# Editing an antibody Fv against a bacterial antibiotic biosynthesis monooxygenase

Target, antibiotic biosynthesis monooxygenase: MIGCGLLIRVHARPGREHDVEGFLREGCALVEDEVGTAAWIALRVNCTTFGAFVAFAAEEDRRAHLMGRLTTALLDRSDELFVRPPTIERVDVLGAKLPEAGKRLSHLGDLGY

Starting Fv, numbered sequentially along each chain: VH: QVQLQESGPGLVKPSETLSLTCTVSGFSPSFVQVHWVRQAPGKGLEWLGVIALLDVTAYNTPFTSRLTISVDTSKNQFSLKLSSVTAADTAVYYCAREKQYAFDHWGQGTLVTVSS VL: EIVLTQSPDFQSVTPKEKVTITCRASQSIGSNLHWYQQKPDQSPKLLIKHASTLVSGIPSRFSGSGSGTDFTLTINSLEAEDAATYYCQQVDNGPATFGQGTKLEIK

Backbone model:
Amino acid sequence: MIGCGLLIRVHARPGREHDVEGFLREGCALVEDEVGTAAWIALRVNCTTFGAFVAFAAEEDRRAHLMGRLTTALLDRSDELFVRPPTIERVDVLGAKLPEAGKRLSHLGDLGY
Amino acid sequence: QVQLQESGPGLVKPSETLSLTCTVSGFSPSFVQVHWVRQAPGKGLEWLGVIALLDVTAYNTPFTSRLTISVDTSKNQFSLKLSSVTAADTAVYYCAREKQYAFDHWGQGTLVTVSS
Amino acid sequence: EIVLTQSPDFQSVTPKEKVTITCRASQSIGSNLHWYQQKPDQSPKLLIKHASTLVSGIPSRFSGSGSGTDFTLTINSLEAEDAATYYCQQVDNGPATFGQGTKLEIK
Repeated sequence: MIGCGLLIRVHARPGREHDVEGFLREGCALVEDEVGTAAWIALRVNCTTFGAFVAFAAEEDRRAHLMGRLTTALLDRSDELFVRPPTIERVDVLGAKLPEAGKRLSHLGDLGY
Repeated sequence: QVQLQESGPGLVKPSETLSLTCTVSGFSPSFVQVHWVRQAPGKGLEWLGVIALLDVTAYNTPFTSRLTISVDTSKNQFSLKLSSVTAADTAVYYCAREKQYAFDHWGQGTLVTVSS
Repeated sequence: EIVLTQSPDFQSVTPKEKVTITCRASQSIGSNLHWYQQKPDQSPKLLIKHASTLVSGIPSRFSGSGSGTDFTLTINSLEAEDAATYYCQQVDNGPATFGQGTKLEIK
């Protein structure tokens, strides 16, 4: 059950938009070993603005993610990729509808949603 | 230039609280992990704890009941408080910045002696 | 918890010689092993990150190798200023750990 999350927003430096997109697309691999991270949803808002929503069952899972490999990688590359520091906000999840474990999103398989 | 500088009292009485400040410049304190490490005279390096994004902390197990690490981003300052000190807490205390799991910049260290 | 064990604890060495220091991790840490030099009365200084990447400004006589559990720091022609204590270190989804240190002294 999803109880809390993180809202992430980033603004790519000129010429680094594809690098930001690539980093976000590959973020799933960095969180794959995070048992407590229930969902990683990477977003393109427009050509220079990107984001992610990360979902957790509990606050201790969110704490583990904030010290994890994806968050560390995001912060390490911040000066290289973004015109300003990422916006990262704790949120409470008021409700969620996700596919059940084991169901396909289209024909891709459950881990690929 | 990335810089970290520890400061605090050189002498603390047993049973009291050791309080240290790490003042930083050349990077944003909000978006980096800062670690505290100590070294007793003649001994090796001992990791104490870390503060990370959104003030999330983790502490070395022997210290979980006595150690508090915090940050004041408006002052570019990290703080360490270690309560109920004994002579075993006498050491040089360091703060260090983590970048990609390595501690790439360290403060000069500050010696704290716990003595009556 | 990951334990890092260095060898040797102490070594008395002659200038110009090759020196090898090892670090063994209690479980695989990939290449996430870093080396530090600490001279007397100074803070530690990062020499090598990620097992083998030499940090900018560090002399090329220093090199690192290894992956998994077995790692090596090599000084390929020891100079007098290399007399120091050397530490290996890792951070991987938990607390940082340091090896116990290897002290090098000049004969």

All structures and binding changes here are computed predictions, not measurements.

## CDR-H2 and CDR-L3

What does heavy Leu54Ile + light Asp92Trp do to the starting design, our first incumbent?

Predicted affinity decreases sharply. Heavy Leu54 lies against target Leu66 and Arg90, and its backbone hydrogen-bonds to that arginine, while light Asp92 has no lasting contact. The variant cannot be placed reliably on the target, so its contacts are unknown and either edit could be responsible.

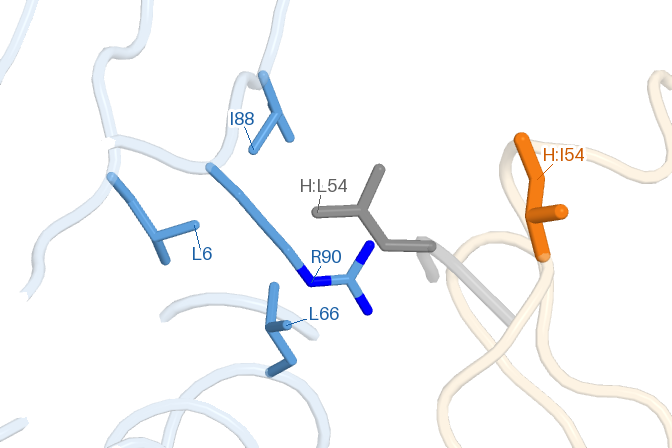
Heavy Leu54Ile is overlaid on the earlier pose near target Leu66, Ile88 and Arg90, with the old side chain gray, the new one orange and target residues blue. The close-ups each come from a single predicted structure, whose polar contacts are dashed; the discussion ignores those that don't recur across predictions.

How does heavy Ala52Trp + heavy Leu54Glu fare?

It scores far below the incumbent. Heavy Ala52 rests against Met67 on a target helix, and the variant has no dependable pose. Tryptophan may be too large for this spot, and glutamate may suit target Leu66 poorly despite the nearby Arg90, but this step cannot separate those possibilities.

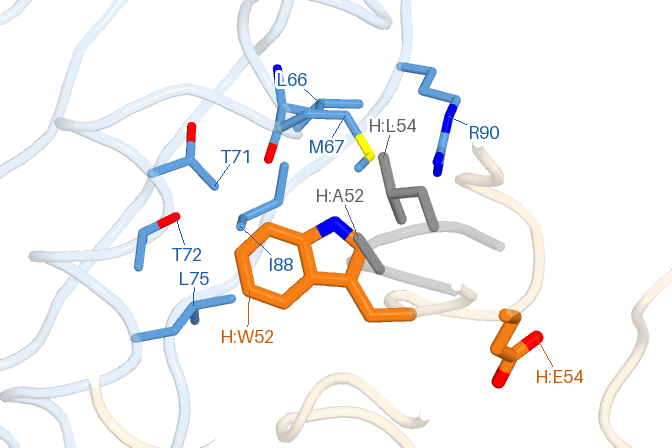
Heavy Ala52Trp + heavy Leu54Glu is shown with target Leu66, Met67 and Arg90.

What about heavy Ala52Ile + light Asn93Glu?

The pair is predicted to be strongly deleterious. Light Asn93 only grazes target Gly68 and Arg69 in the incumbent, and the new complex is too uncertain to read. Both pairs that enlarge heavy Ala52 fare badly, which suggests crowding near target Met67, although neither isolates that position.

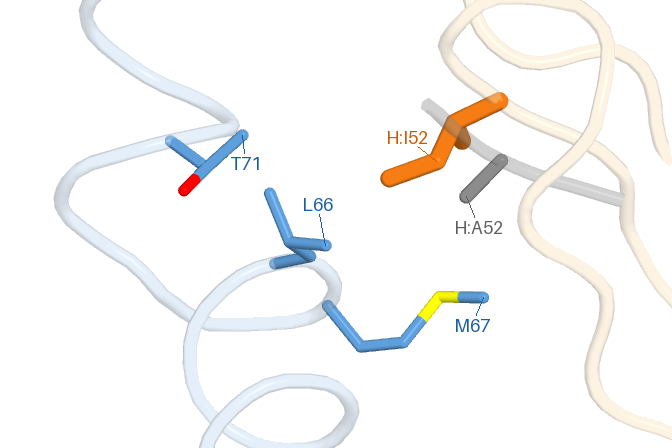
Heavy Ala52Ile appears beside target Leu66, Met67 and Thr71.

## Around target Asp76, Arg63 and Arg90

What follows from heavy Gln100Arg in CDR-H3?

Predicted binding is reduced. Heavy Gln100 lies against target Asp76 and hydrogen-bonds to it through the backbone. Arginine could in principle pair with that aspartate, but no trustworthy pose emerges to show this or to explain the loss.

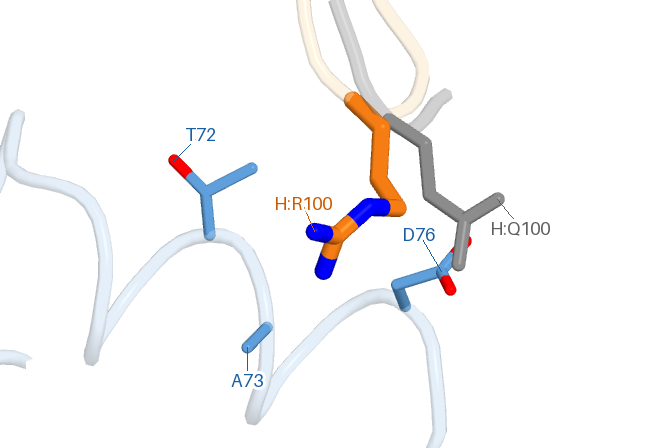
Heavy Gln100Arg is drawn with target Thr72, Ala73 and Asp76.

How does the design respond to heavy Thr57Phe in CDR-H2?

It is expected to be a much weaker binder. Heavy Thr57 hydrogen-bonds to target Arg63 through its backbone, which phenylalanine could also do, yet the variant finds no convincing placement. Threonine may help maintain the local loop shape, though the contacts do not establish this.

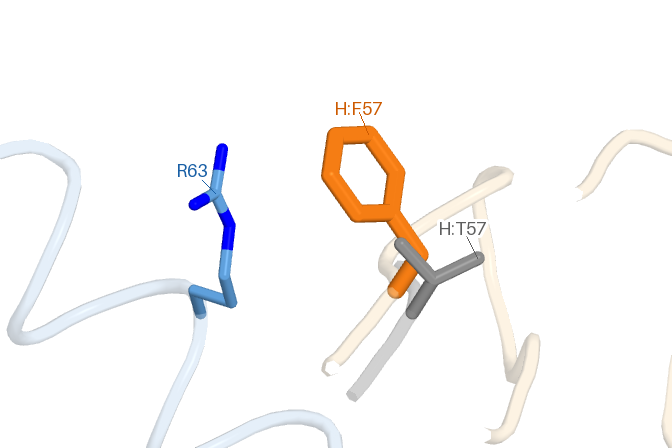
Heavy Thr57Phe is shown near target Arg63.

Where does heavy Leu54Phe rank?

Predicted binding is essentially unchanged, and the incumbent stays. The ring keeps leucine's contacts with target Leu66 and Arg90 and reaches Ile88, but the backbone hydrogen bond to Arg90 disappears. Elsewhere, heavy Val50 meets target Met67 and heavy Tyr101 meets target Arg69, while heavy Leu53 leaves target Leu66 and Leu75 and heavy Phe31 leaves target Pro86. Gains and losses appear to cancel.

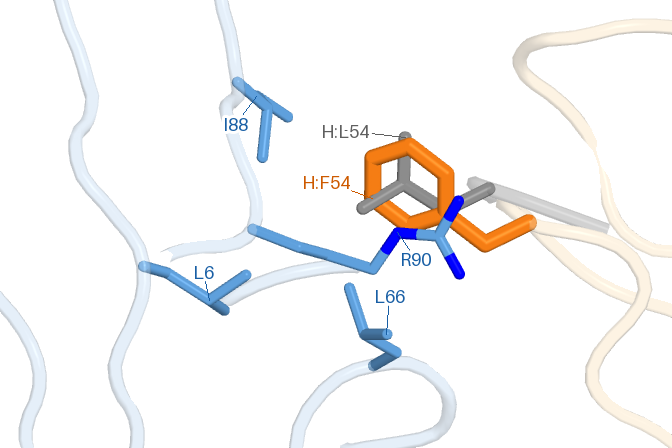
Heavy Leu54Phe appears among target Leu6, Leu66, Ile88 and Arg90.

## The target stretch from Met67 to Thr72

What is the effect of light Asn93Tyr in CDR-L3?

It scores below the incumbent. A small amide that brushes target Gly68 and Arg69 becomes a large aromatic group. With no reliable pose for the variant, the contacts leave the decline unexplained.

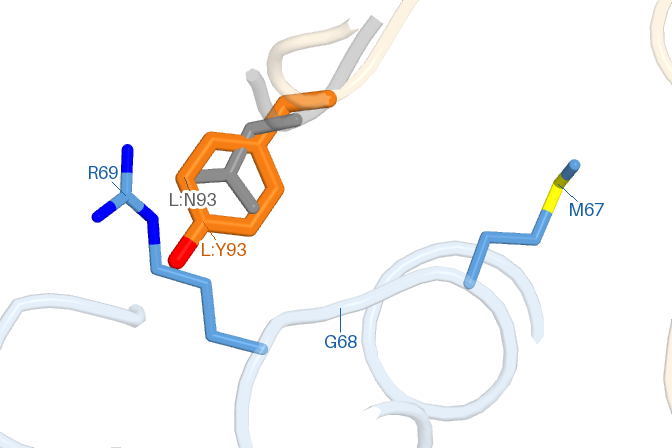
Light Asn93Tyr is drawn with target Met67, Gly68 and Arg69.

How does heavy Thr57Ile + heavy Tyr101Phe compare?

Predicted affinity decreases greatly. Heavy Tyr101 leans on target Thr72 in the incumbent, and heavy Thr57 makes its backbone bond to target Arg63. Each edit removes a hydroxyl, and the resulting pose is uncertain. Since heavy Thr57Phe is deleterious alone, losing threonine is a plausible cause, but the tyrosine edit may contribute.

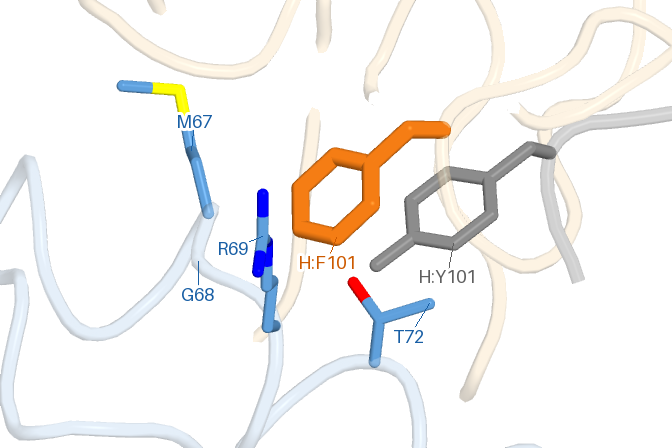
Heavy Tyr101Phe is shown with target Met67, Gly68, Arg69 and Thr72.

What happens with heavy Gln33Arg in CDR-H1?

Predicted binding is improved, and this variant becomes the incumbent. Glutamine hydrogen-bonds to target Thr72. Arginine keeps that bond, lies along target Met67 and hydrogen-bonds to its backbone. A long side chain tipped with donors seems well suited to reaching the target's carbonyls, enough to outweigh the lost bond from heavy Lys99 to the backbone of target Asp76.

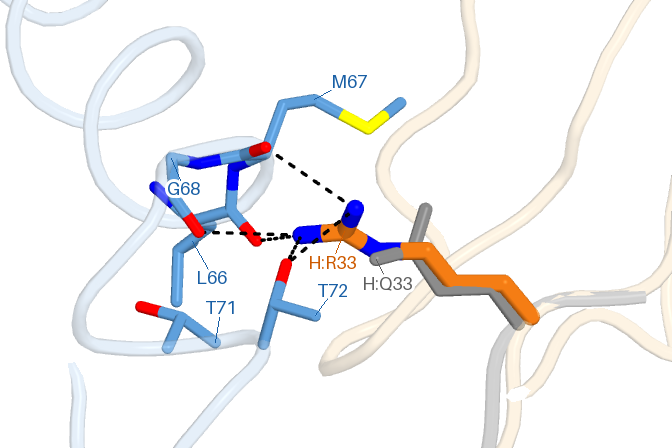
Heavy Gln33Arg appears beside target Met67, Gly68 and Thr72.

With heavy Arg33 in place, what does heavy Ala52Gly + light Asn93Tyr do?

Predicted affinity increases greatly, and both edits are carried forward. Heavy Gly52 only skims target Met67, while light Tyr93 settles against target Glu34 and Gly68, where the incumbent's asparagine has no lasting contact. Heavy Phe31 trades target Pro85 for Leu74 and Ser78. Heavy Arg33 draws against target Thr72 but gives up its bond to the Met67 backbone, and heavy Gln100 loses its backbone bond to target Asp76.

The same tyrosine edit scores below the starting design when made alone, so context seems to matter. Glycine may make room for a shifted fit, or heavy Arg33 may prepare the site. Neither edit can take sole credit.

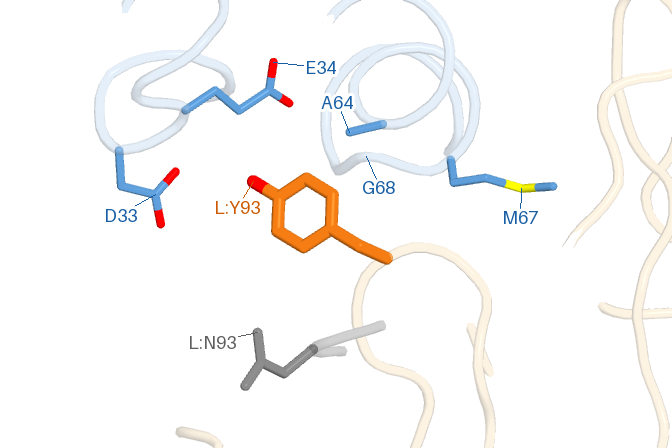
Light Asn93Tyr is shown near target Glu34, Met67 and Gly68, with the old binder overlaid on the new pose.

What comes of heavy Glu98Gln in CDR-H3?

The edit is predicted to be beneficial and joins the incumbent. Both side chains merely graze target Thr72, so the effect looks indirect. Heavy Arg33 gains a hydrogen bond to the backbone of target Gly68, and heavy Leu53 gains contact with target Thr71. Heavy Lys99 exchanges a salt bridge with target Asp76 for a bond to its backbone. Removing a negative charge may free these basic side chains to reposition.

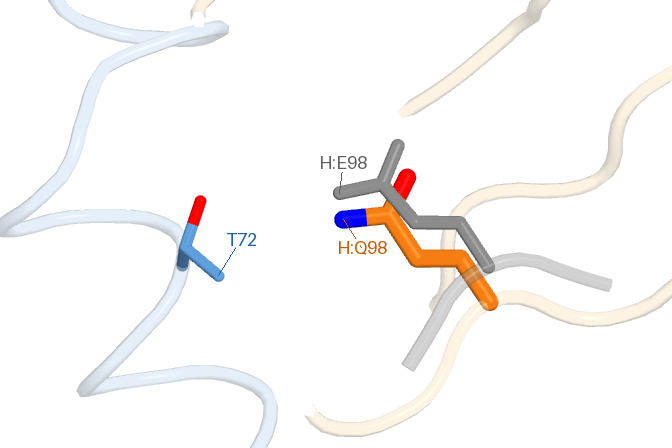
Heavy Glu98Gln is drawn with target Thr72.

In this background, how does heavy Arg33Gln fare?

It scores below the incumbent, so arginine stays. Heavy Arg33 now hydrogen-bonds to target Thr72 and the backbones of Leu66 and Gly68, while lying against Met67, Thr72 and Leu75. Glutamine keeps only the Leu75 contact, probably because it lacks the reach and donors for that network.

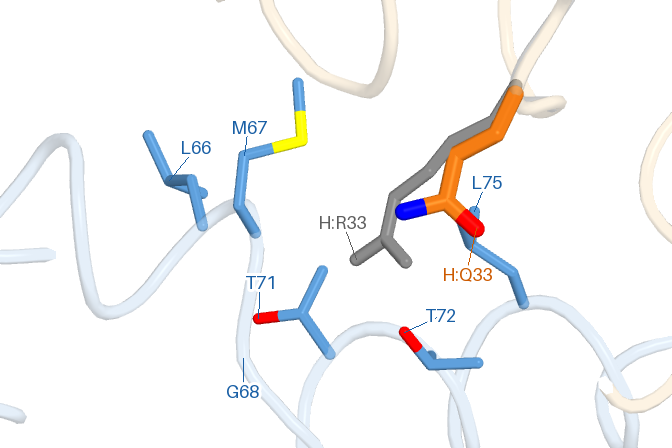
Heavy Arg33Gln appears with target Leu66, Gly68, Thr72 and Leu75.

## Across the heavy-chain loops

What does heavy Gln100Glu change?

It is predicted to be neutral and is not kept. In this incumbent, heavy Gln100 again lies against target Asp76 with a backbone hydrogen bond, and glutamate does the same. Bonding through the backbone may explain why a like charge is tolerated, though the arginine result shows that the side chain still matters.

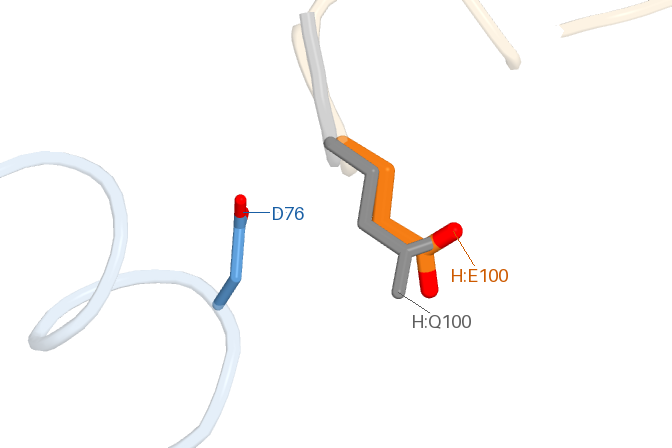
Heavy Gln100Glu is shown beside target Asp76.

And heavy Ala58Lys in CDR-H2?

Predicted binding is about unchanged, and alanine stays. Either residue only brushes target Met67. Lysine finds no new partner, so its extra length presumably extends into solvent.

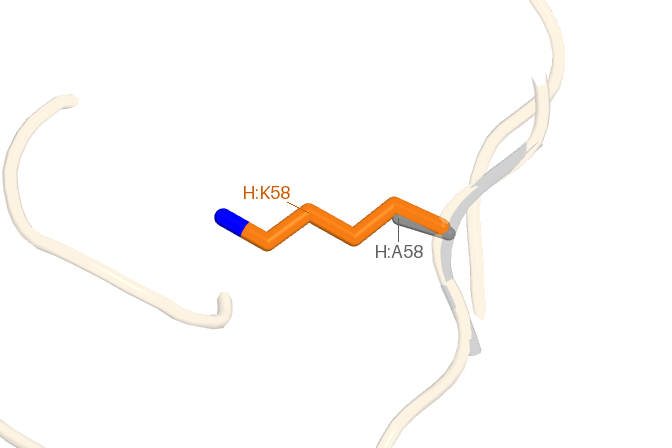
Heavy Ala58Lys is shown with no target residue close enough to draw.

How does heavy Ser28Asp + heavy Arg33Gln compare?

The variant is expected to be a weaker binder, and the incumbent stands. Heavy Asp28 just reaches target Pro85, where serine has no lasting contact, while heavy Gln33 again touches only target Leu75. The result resembles heavy Arg33Gln alone, suggesting that losing arginine drives it and aspartate offers no rescue.

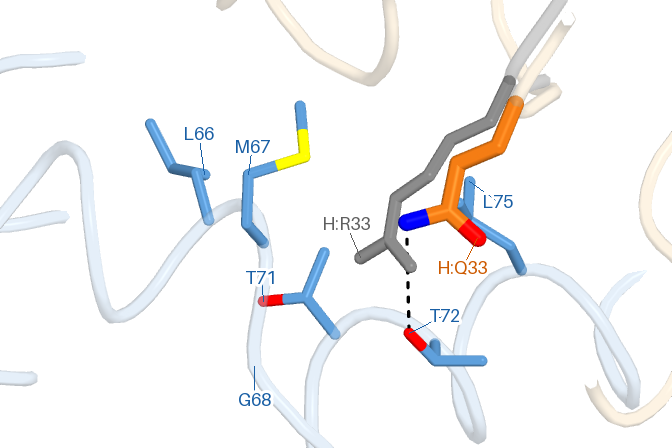
Heavy Arg33Gln is drawn among target Leu66, Met67, Gly68, Thr72 and Leu75.

## The whole interface

The best design carries heavy Gln33Arg + heavy Ala52Gly + heavy Glu98Gln + light Asn93Tyr. It scores far above the start, and its interface is predicted with confidence.

Its sequence: VH: QVQLQESGPGLVKPSETLSLTCTVSGFSPSFVRVHWVRQAPGKGLEWLGVIGLLDVTAYNTPFTSRLTISVDTSKNQFSLKLSSVTAADTAVYYCARQKQYAFDHWGQGTLVTVSS VL: EIVLTQSPDFQSVTPKEKVTITCRASQSIGSNLHWYQQKPDQSPKLLIKHASTLVSGIPSRFSGSGSGTDFTLTINSLEAEDAATYYCQQVDYGPATFGQGTKLEIK

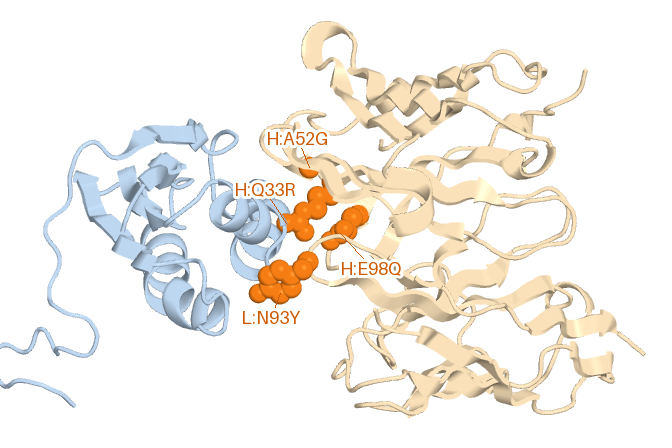
The final complex shows the target in pale blue, the binder in pale orange and the side chains that differ from the start as orange spheres.

The predictions favor a long hydrogen-bond donor at heavy position 33, where arginine reaches target Thr72 and the backbones of Leu66 and Gly68. Around it they favor hydrophobic cover. Heavy Phe31 meets target Leu74, Leu75 and Pro86, while heavy Val50, Leu53, Leu54 and Val56 cover the patch around target Leu66, Met67 and Ile88. Phenylalanine is tolerated at heavy 54.

In this setting, the predictions also favor glycine at heavy 52 together with tyrosine at light 93, and neutral glutamine over glutamate at heavy 98. Polar contacts complete the modelled site: heavy Thr57 with target Arg63, heavy Lys99 and Gln100 with target Asp76, and a salt bridge from light Asp92 to target Arg69.

They disfavor glutamine at heavy 33, phenylalanine at heavy 57 and arginine at heavy 100. On the weaker evidence of paired edits, they also argue against bulk at heavy 52, isoleucine at heavy 54 or 57, and glutamate at heavy 54.